Biochemist: The target is a bacterial PTS EIIA type-4 domain-containing protein, with this sequence: MIPALIVCHGNLGEAYLEALAGIYGDASQMRAISNTGLSAAALAAAVAEGVDALGESGVIFTDYFGGSCATACLAQIVGRPGLHLISGVNLPTLLYYLAHRHELPAPALVRGIIHRGQNAIRELTPPSL

The starting binder is: NLSKEEKDKIVEEFAKKLVEIIKKDGFLKEEDFDEFLEFAKKYGSKEAIKKAFEKIAEALSNI

Here is the predicted structure of the unmutated complex.
């Protein structure tokens, strides 16, 4: 099983975990870290602990590539090729992860997560007449 | 061909430029981020890359 960590602004990570428990039921072995109220050093320490708990293989979800959450994660995964960071988390990415975390090796799991997340952003508005 | 020390210095200087851009603009452009990732992957030692990301994260601490 490939473990995961969520590192996001505000309560986004905890809100994702709540939604996943309601939809999928089994969101075990997932944790969320928020940058809220943390100095840069405190965020780095929290992320270091969370990343180390993943072990050699794992997926890290973050919200925004250009924020401190993403770059703090990047600093902790340098030289650790089994750890993968994905930005732009949405509910479809997390559901795909939960559905496939026991079956897929990390490279295939990550590719599927990205594909599903990108394809889930669609205009559902009916065409005008 | 560049030595290890020359490559690490270039990674350090690139990170400094990104930090200054972030301070001036208030955000990190996707193109600048992607360029840094490709450059760091190719040239930097693990220690230099880690230190660079730590500096960039500090500059982004409220973002």
């Amino acid at each position: 099983m490939i473990p995961a960590l969520i590192v996001c602004h505000g309560n986004l990570g905890e809100a994702y975990l709540e939604a996943l428990a309601g939809i999928y039921g089994d969101a075990s072995q997932m944790r969320a870290i928020s940058n809220t109220g943390l100095s840069a050093a405190a965020l780095a320490a929290a992320v270091a602990e969370g990343v180390d708990a993943l072990g050699e293989s794992g997926v890290i979800f973050t919200d925004y590539f250009g924020g401190s959450c993403a770059t703090a994660c990047l600093a902790q995964i340098v030289g650790r090729p089994g750890l993968h960071l994905i930005s732009g988390v949405n509910l479809p990415t997390l559901l795909y992860y939960l559905a496939h975390r026991h079956e897929l090796p990390a490279p295939a799991l990550v590719r599927g997560i990205i594909h599903r997340g990108q394809n889930a952003i669609r205009e559902l508005t009916p065409p005008s007449l | 061909n560049l030595s290890k020390e020359e490559k690490d210095k270039i990674v350090e200087e690139f990170a400094k430029k990104l930090v200054e851009i972030i301070k001036k603009d208030g955000f990190l452009k996707e193109e600048d981020f992607d360029e840094f990732l490709e450059f760091a992957k190719k040239y930097g030692s693990k220690e230099a890359i880690k230190k660079a990301f730590e500096k960039i994260a500090e500059a982004l601490s409220n973002i």

Structural biologist: The structures and binding effects here are all computed predictions, not measurements.

Biochemist: Is a binder with F53Y and I56V predicted to improve on the starting sequence?

Structural biologist: No, they are roughly equal, so the start remains the parent sequence. Both swaps sit in helix 3. Tyrosine keeps phenylalanine's packing against target L74, A75 and V78 and adds T71, while valine still reaches T71. These conservative swaps seem to cover much the same surface.

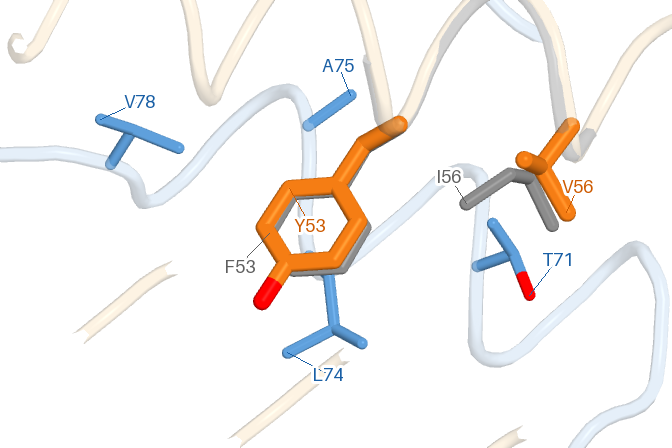
F53Y and I56V beside target T71, L74, A75 and V78, with old side chains gray, new ones orange and target residues blue. Here and below, any dashes link polar atoms that lie close in one sampled model; only those that persist from model to model count as bonds in the text.

Biochemist: Are K50V, F53V and I63Y bad news for predicted binding?

Structural biologist: Yes, it suffers badly, and no reliable bound arrangement emerges. In the parent, K50 hydrogen-bonds to target Q76 and the A75 backbone, F53 covers a hydrophobic patch, and I63's backbone bonds to target H9 and S68. Valines can replace neither lysine's bonds nor the ring's reach, though the blame can't be divided.

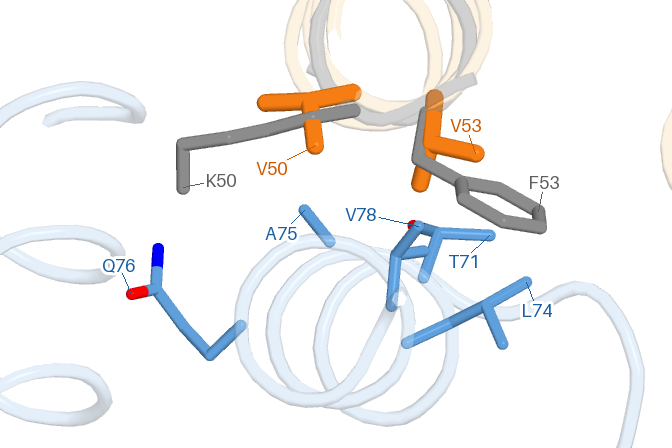
F53V and K50V near target L74, A75, Q76 and V78.

Biochemist: Tag the prediction for E30A with L37R: better, worse or tie.

Structural biologist: Worse. Both are in helix 2. Alanine still touches target F65, but arginine loses leucine's faint contact with target L74. A charged side chain may be poorly suited to that greasy neighborhood.

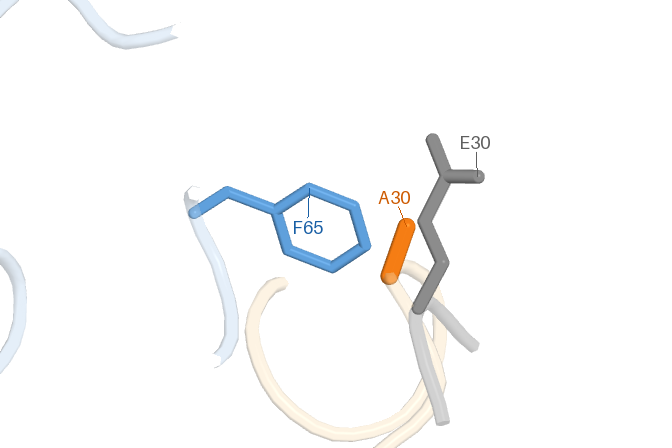
E30A beside target F65.

Biochemist: Should F27K with S61H improve or worsen binding?

Structural biologist: The pair is predicted to improve it, and becomes the parent sequence. Serine, near the end of helix 3, only grazed target A40 and S68. Histidine packs against S39, A40 and S68, and hydrogen-bonds to S68 and the backbone of L38 and A40. Its longer, polar side chain is the likely contributor, since loop position 27 makes no lasting contact either way, but the swaps aren't tested apart.

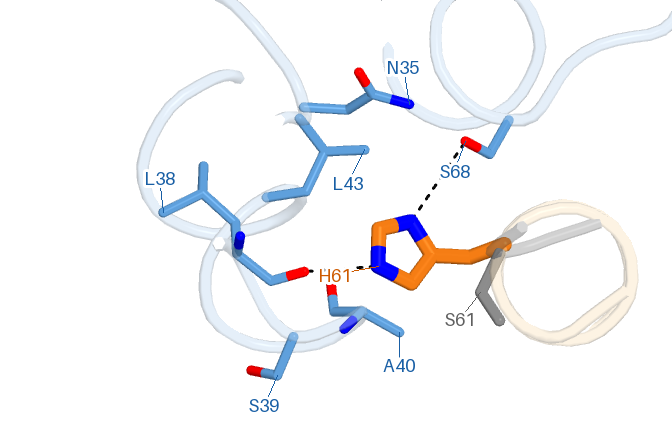
S61H among target L38, S39, A40 and S68.

Biochemist: Is the variant with L28S, F33M and H61L expected to beat the parent?

Structural biologist: No, it is a large step backward, with no dependable docking. Leucine cannot make H61's side-chain hydrogen bonds. The variant also replaces L28, a loop residue resting on target G66, and the F33 ring lying against target F65 and L74. Any of these could matter.

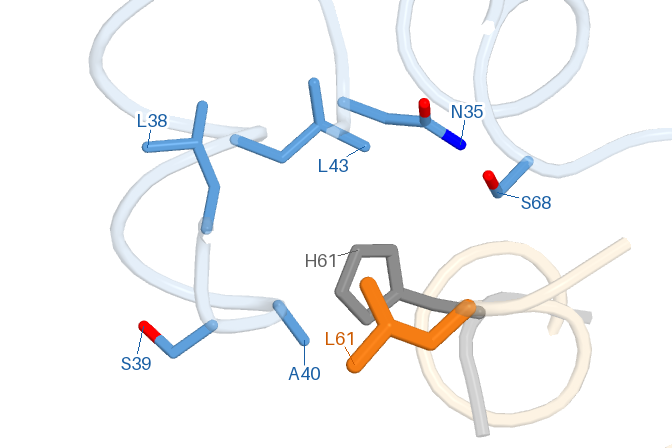
H61L near target L38, S39, A40 and S68.

Biochemist: Do F33L, A57M and L60Y spell trouble for modeled binding?

Structural biologist: Yes, it suffers. Leucine keeps target F65 but loses L74. In helix 3, methionine adds target A40 and S68 to alanine's T71 and A72, while tyrosine adds T71 and a bond to the G66 backbone. Binder K50, however, loses its bond to the target A75 backbone. The two bulkier residues may shift how the helix sits.

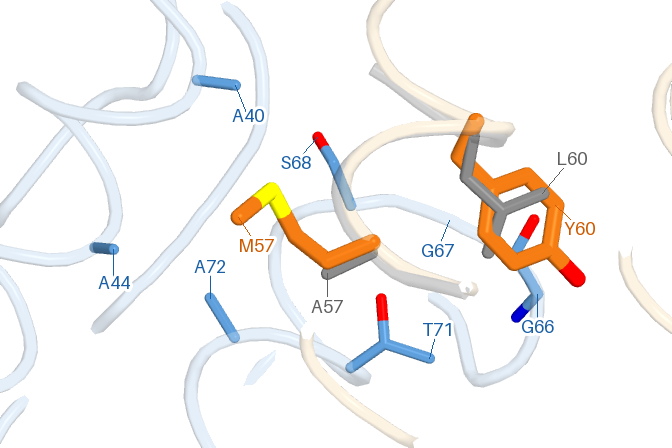
L60Y and A57M near target A40, G66, S68, T71 and A72.

Biochemist: Better, worse or tie in the prediction for F53Y, I56E and L60F?

Structural biologist: Worse. Glutamate only brushes target T71, where isoleucine packed, and tyrosine loses that contact too. Phenylalanine reaches T71, but binder H61 loses its bonds to the target L38 and A40 backbone. Either the new charge or the extra bulk could be responsible.

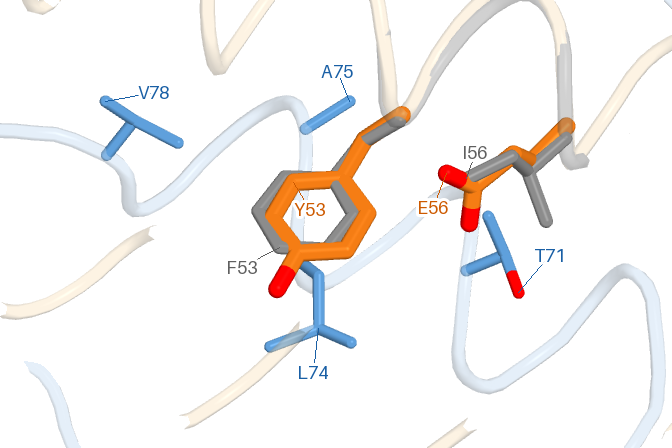
F53Y and I56E beside target T71, L74, A75 and V78.

Biochemist: Which way do L28R and K29Q move predicted binding?

Structural biologist: They worsen it sharply. In this loop, arginine keeps leucine's contact with target G66 and bonds to T71 and the F65 backbone, while glutamine loses lysine's slight touch on F65. Meanwhile binder F33 leaves target F65, L60 leaves target G66, and H61 loses its bond to target L38. The new bonds apparently don't pay for what is disturbed.

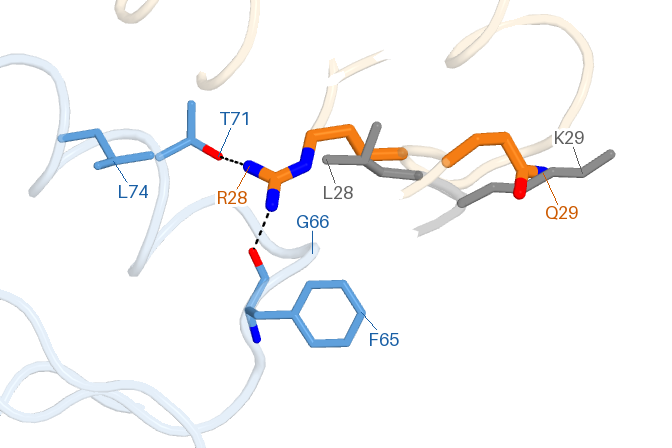
L28R and K29Q near target F65, G66, T71 and L74.

Biochemist: Are S3T, D34E and K46Q together a predicted improvement?

Structural biologist: Yes, and all three enter the parent sequence. Glutamate, one carbon longer than aspartate, lets helix 2 position 34 reach target F65, and binder L37 now packs there too. In helix 3, glutamine keeps lysine's contacts with target V78 and G79. Position 3 makes no steady contact. Fuller coverage of F65 may explain the gain, despite a few lost contacts elsewhere.

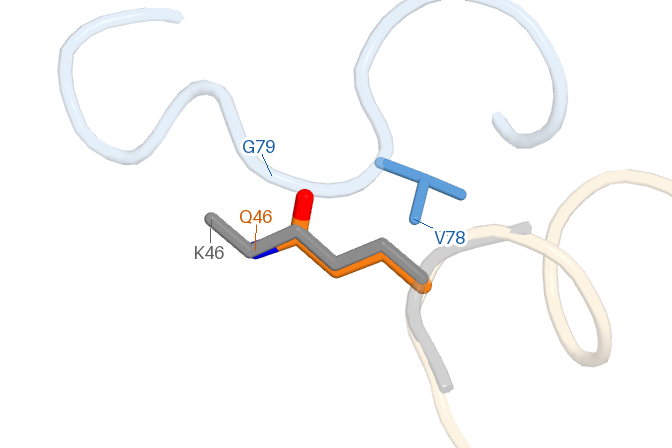
K46Q beside target V78 and G79.

Biochemist: Is the combination of E30Q, F53D and E54D bad news in the models?

Structural biologist: Yes, very bad, and the binder finds no convincing placement. E30 lay against target F65, and E54 only skimmed target A75 and Q76. My main suspect is F53D, which offers a short, charged side chain to target T71, L74, A75 and V78, previously covered by a ring.

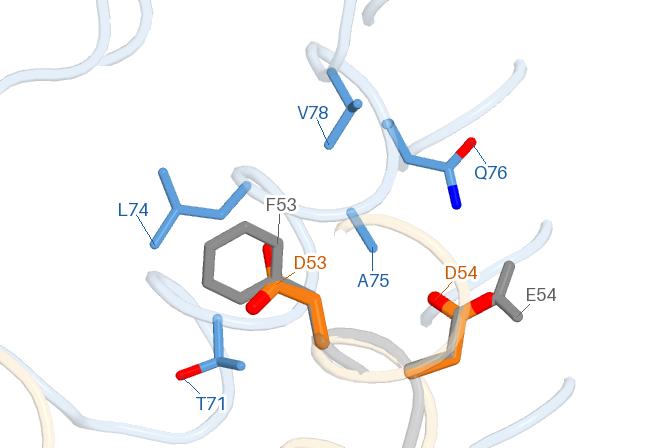
F53D and E54D, with the variant laid onto the earlier design's pose, near target T71, L74, A75, Q76 and V78.

Biochemist: How would you tag the prediction for F33L, L37I and F53Y?

Structural biologist: Better, so this is the new parent sequence. Leucine keeps only target F65, giving up G66, T71 and L74, while isoleucine holds F65 and picks up L74. Tyrosine stays on L74, A75 and V78 but leaves T71. The contacts don't explain the gain well. F33L and F53Y both appear in earlier rounds without a gain, so their value may depend on their neighbors.

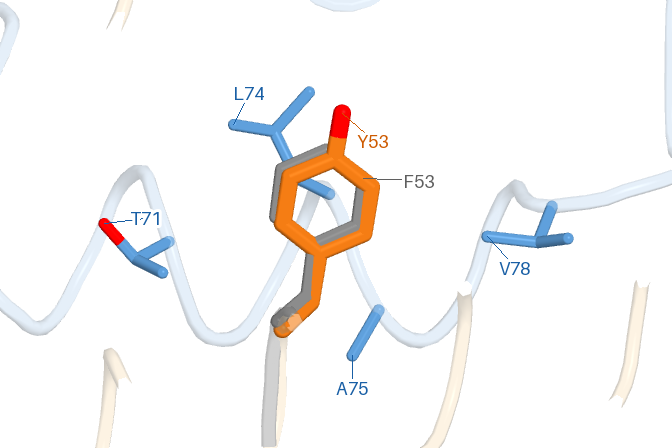
F53Y beside target T71, L74, A75 and V78.

Biochemist: Do Y53I, E54Y and A57G help or hurt expected binding?

Structural biologist: They hurt it badly. Isoleucine gains target T71 but falls short of V78. Glycine gives up alanine's packing on target T71 and A72, and may loosen helix 3. The tyrosine at 54 reaches target A44 and A75 and bonds to Q76, which apparently doesn't compensate.

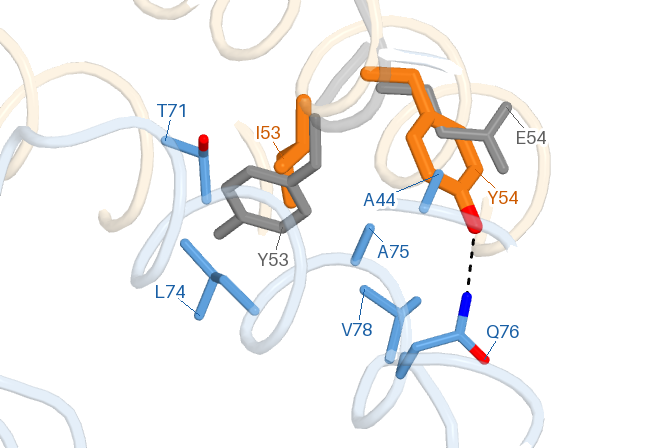
Y53I and E54Y near target A44, T71, L74, A75, Q76 and V78.

Biochemist: Is F36L with Q46P predicted to outdo the parent?

Structural biologist: No, it falls far behind. Proline hardly reaches target V78 and loses G79, both of which glutamine covered, and its rigid backbone may alter helix 3. Position 36, in helix 2, has no stable target contact either way, so any harm there is probably to the binder's own packing.

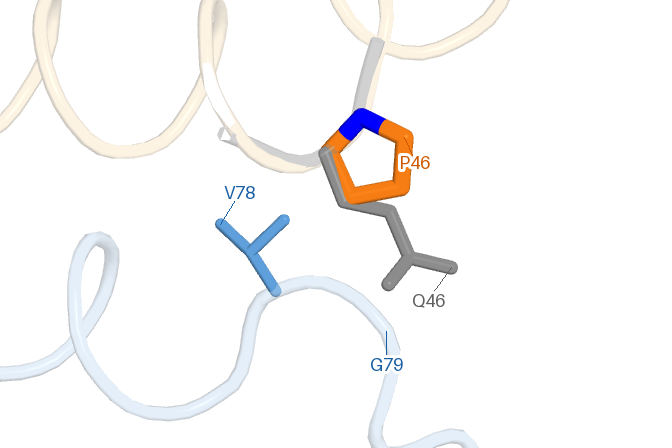
Q46P beside target V78 and G79.

Biochemist: Is predicted binding in trouble with L33T, E54W and E58V?

Structural biologist: Yes, it drops steeply. Threonine keeps target F65 and adds G66. Tryptophan trades a faint touch on target A75 and Q76 for packing on A40 and A44, and valine still meets A40. The contacts don't account for the drop, though threonine and valine both suit helices less than the residues they replace.

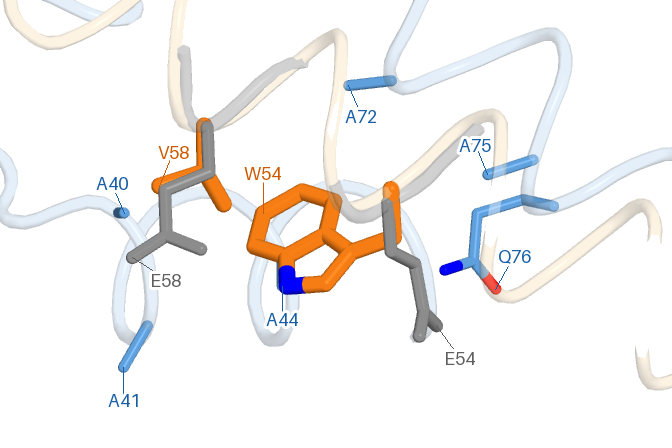
E54W and E58V near target A40, A44, A75 and Q76.

Biochemist: Q46W with L60Q: is the prediction better, worse or a tie?

Structural biologist: Worse. Tryptophan touches the same target V78 and G79 as glutamine. At 60, glutamine keeps target G67 and S68 and adds bonds to T71 and the G66 backbone. Burying an amide in place of leucine may cost more than those bonds return.

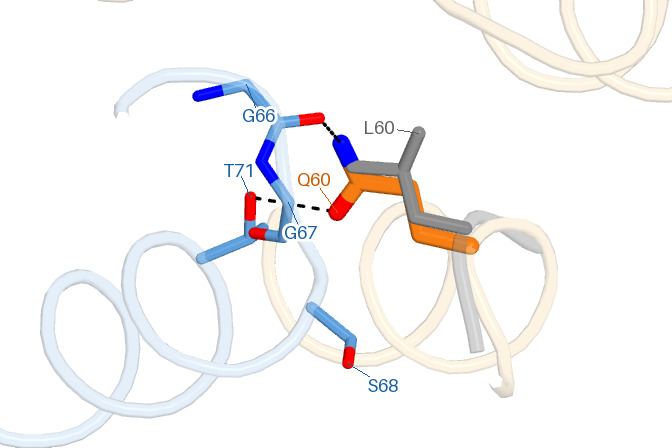
L60Q beside target G66, G67, S68 and T71.

Biochemist: Do I37M, Q46M and E58M improve or worsen modeled binding?

Structural biologist: They worsen it. Each methionine keeps its predecessor's target partners: F65 and L74 for 37, V78 and G79 for 46, and A40 for 58. Binder H61 loses its bond to the target L38 backbone, but other bonds appear, so the cause is unclear.

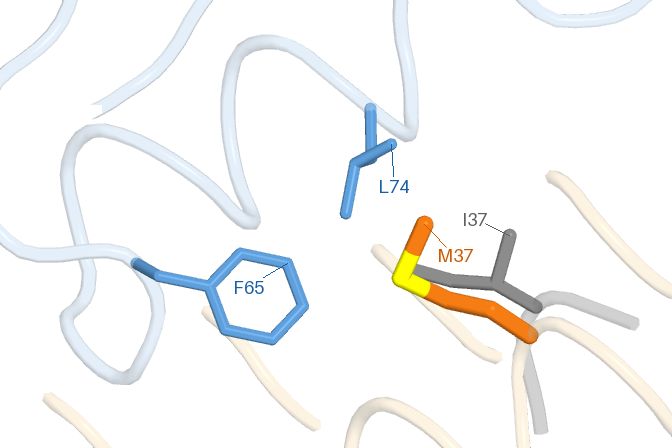
I37M beside target F65 and L74.

Biochemist: Which design comes out best overall?

Structural biologist: The parent from the F33L, L37I and F53Y round, which also carries S3T, F27K, D34E, K46Q and S61H. It is predicted to bind far better than the start, with a confidently modeled interface. Its sequence is: NLTKEEKDKIVEEFAKKLVEIIKKDGKLKEEDLEEFIEFAKKYGSQEAIKKAYEKIAEALHNI

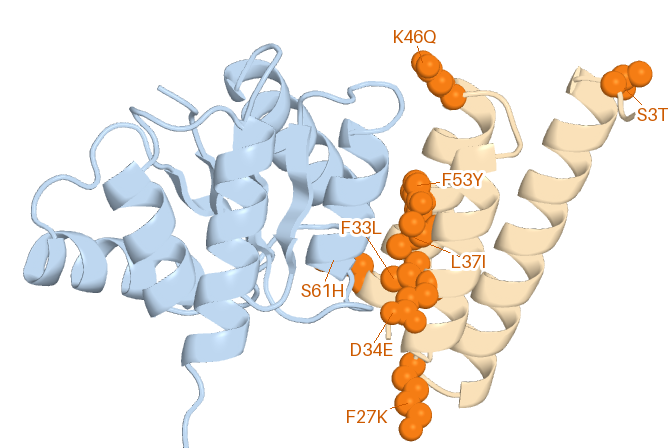
The final complex, with the target pale blue, the binder pale orange and side chains that differ from the start as orange spheres.

Biochemist: What does this target want from a binder?

Structural biologist: The predictions favor two helices covering a largely nonpolar surface, with a polar anchor at one end. In helix 2, E30, L33, E34 and I37 gather around target F65, and I37 also reaches L74. That suggests aliphatic residues at 33 and 37, flanked by side chains long enough to touch the ring.

In helix 3, the favored arrangement has phenylalanine or tyrosine at 53 over target L74, A75 and V78, with Q46, I49 and K50 also meeting V78. An aliphatic residue at 56 and alanine at 57 fit against target T71, E58 rests on target A40, and leucine at 60 lies on target G67 and S68. Histidine at 61 supplies hydrogen bonds to the target L38 and A40 backbone.

Because the swaps come in groups, the warnings are inferences. The predictions disfavor variants that lose the ring at 53, put charge at 37 or 56, place aromatics at 54, replace L60, or bring proline or glycine into helix 3. They also give no reliable reward for extra hydrogen bonds or bulk, especially when existing contacts are disturbed.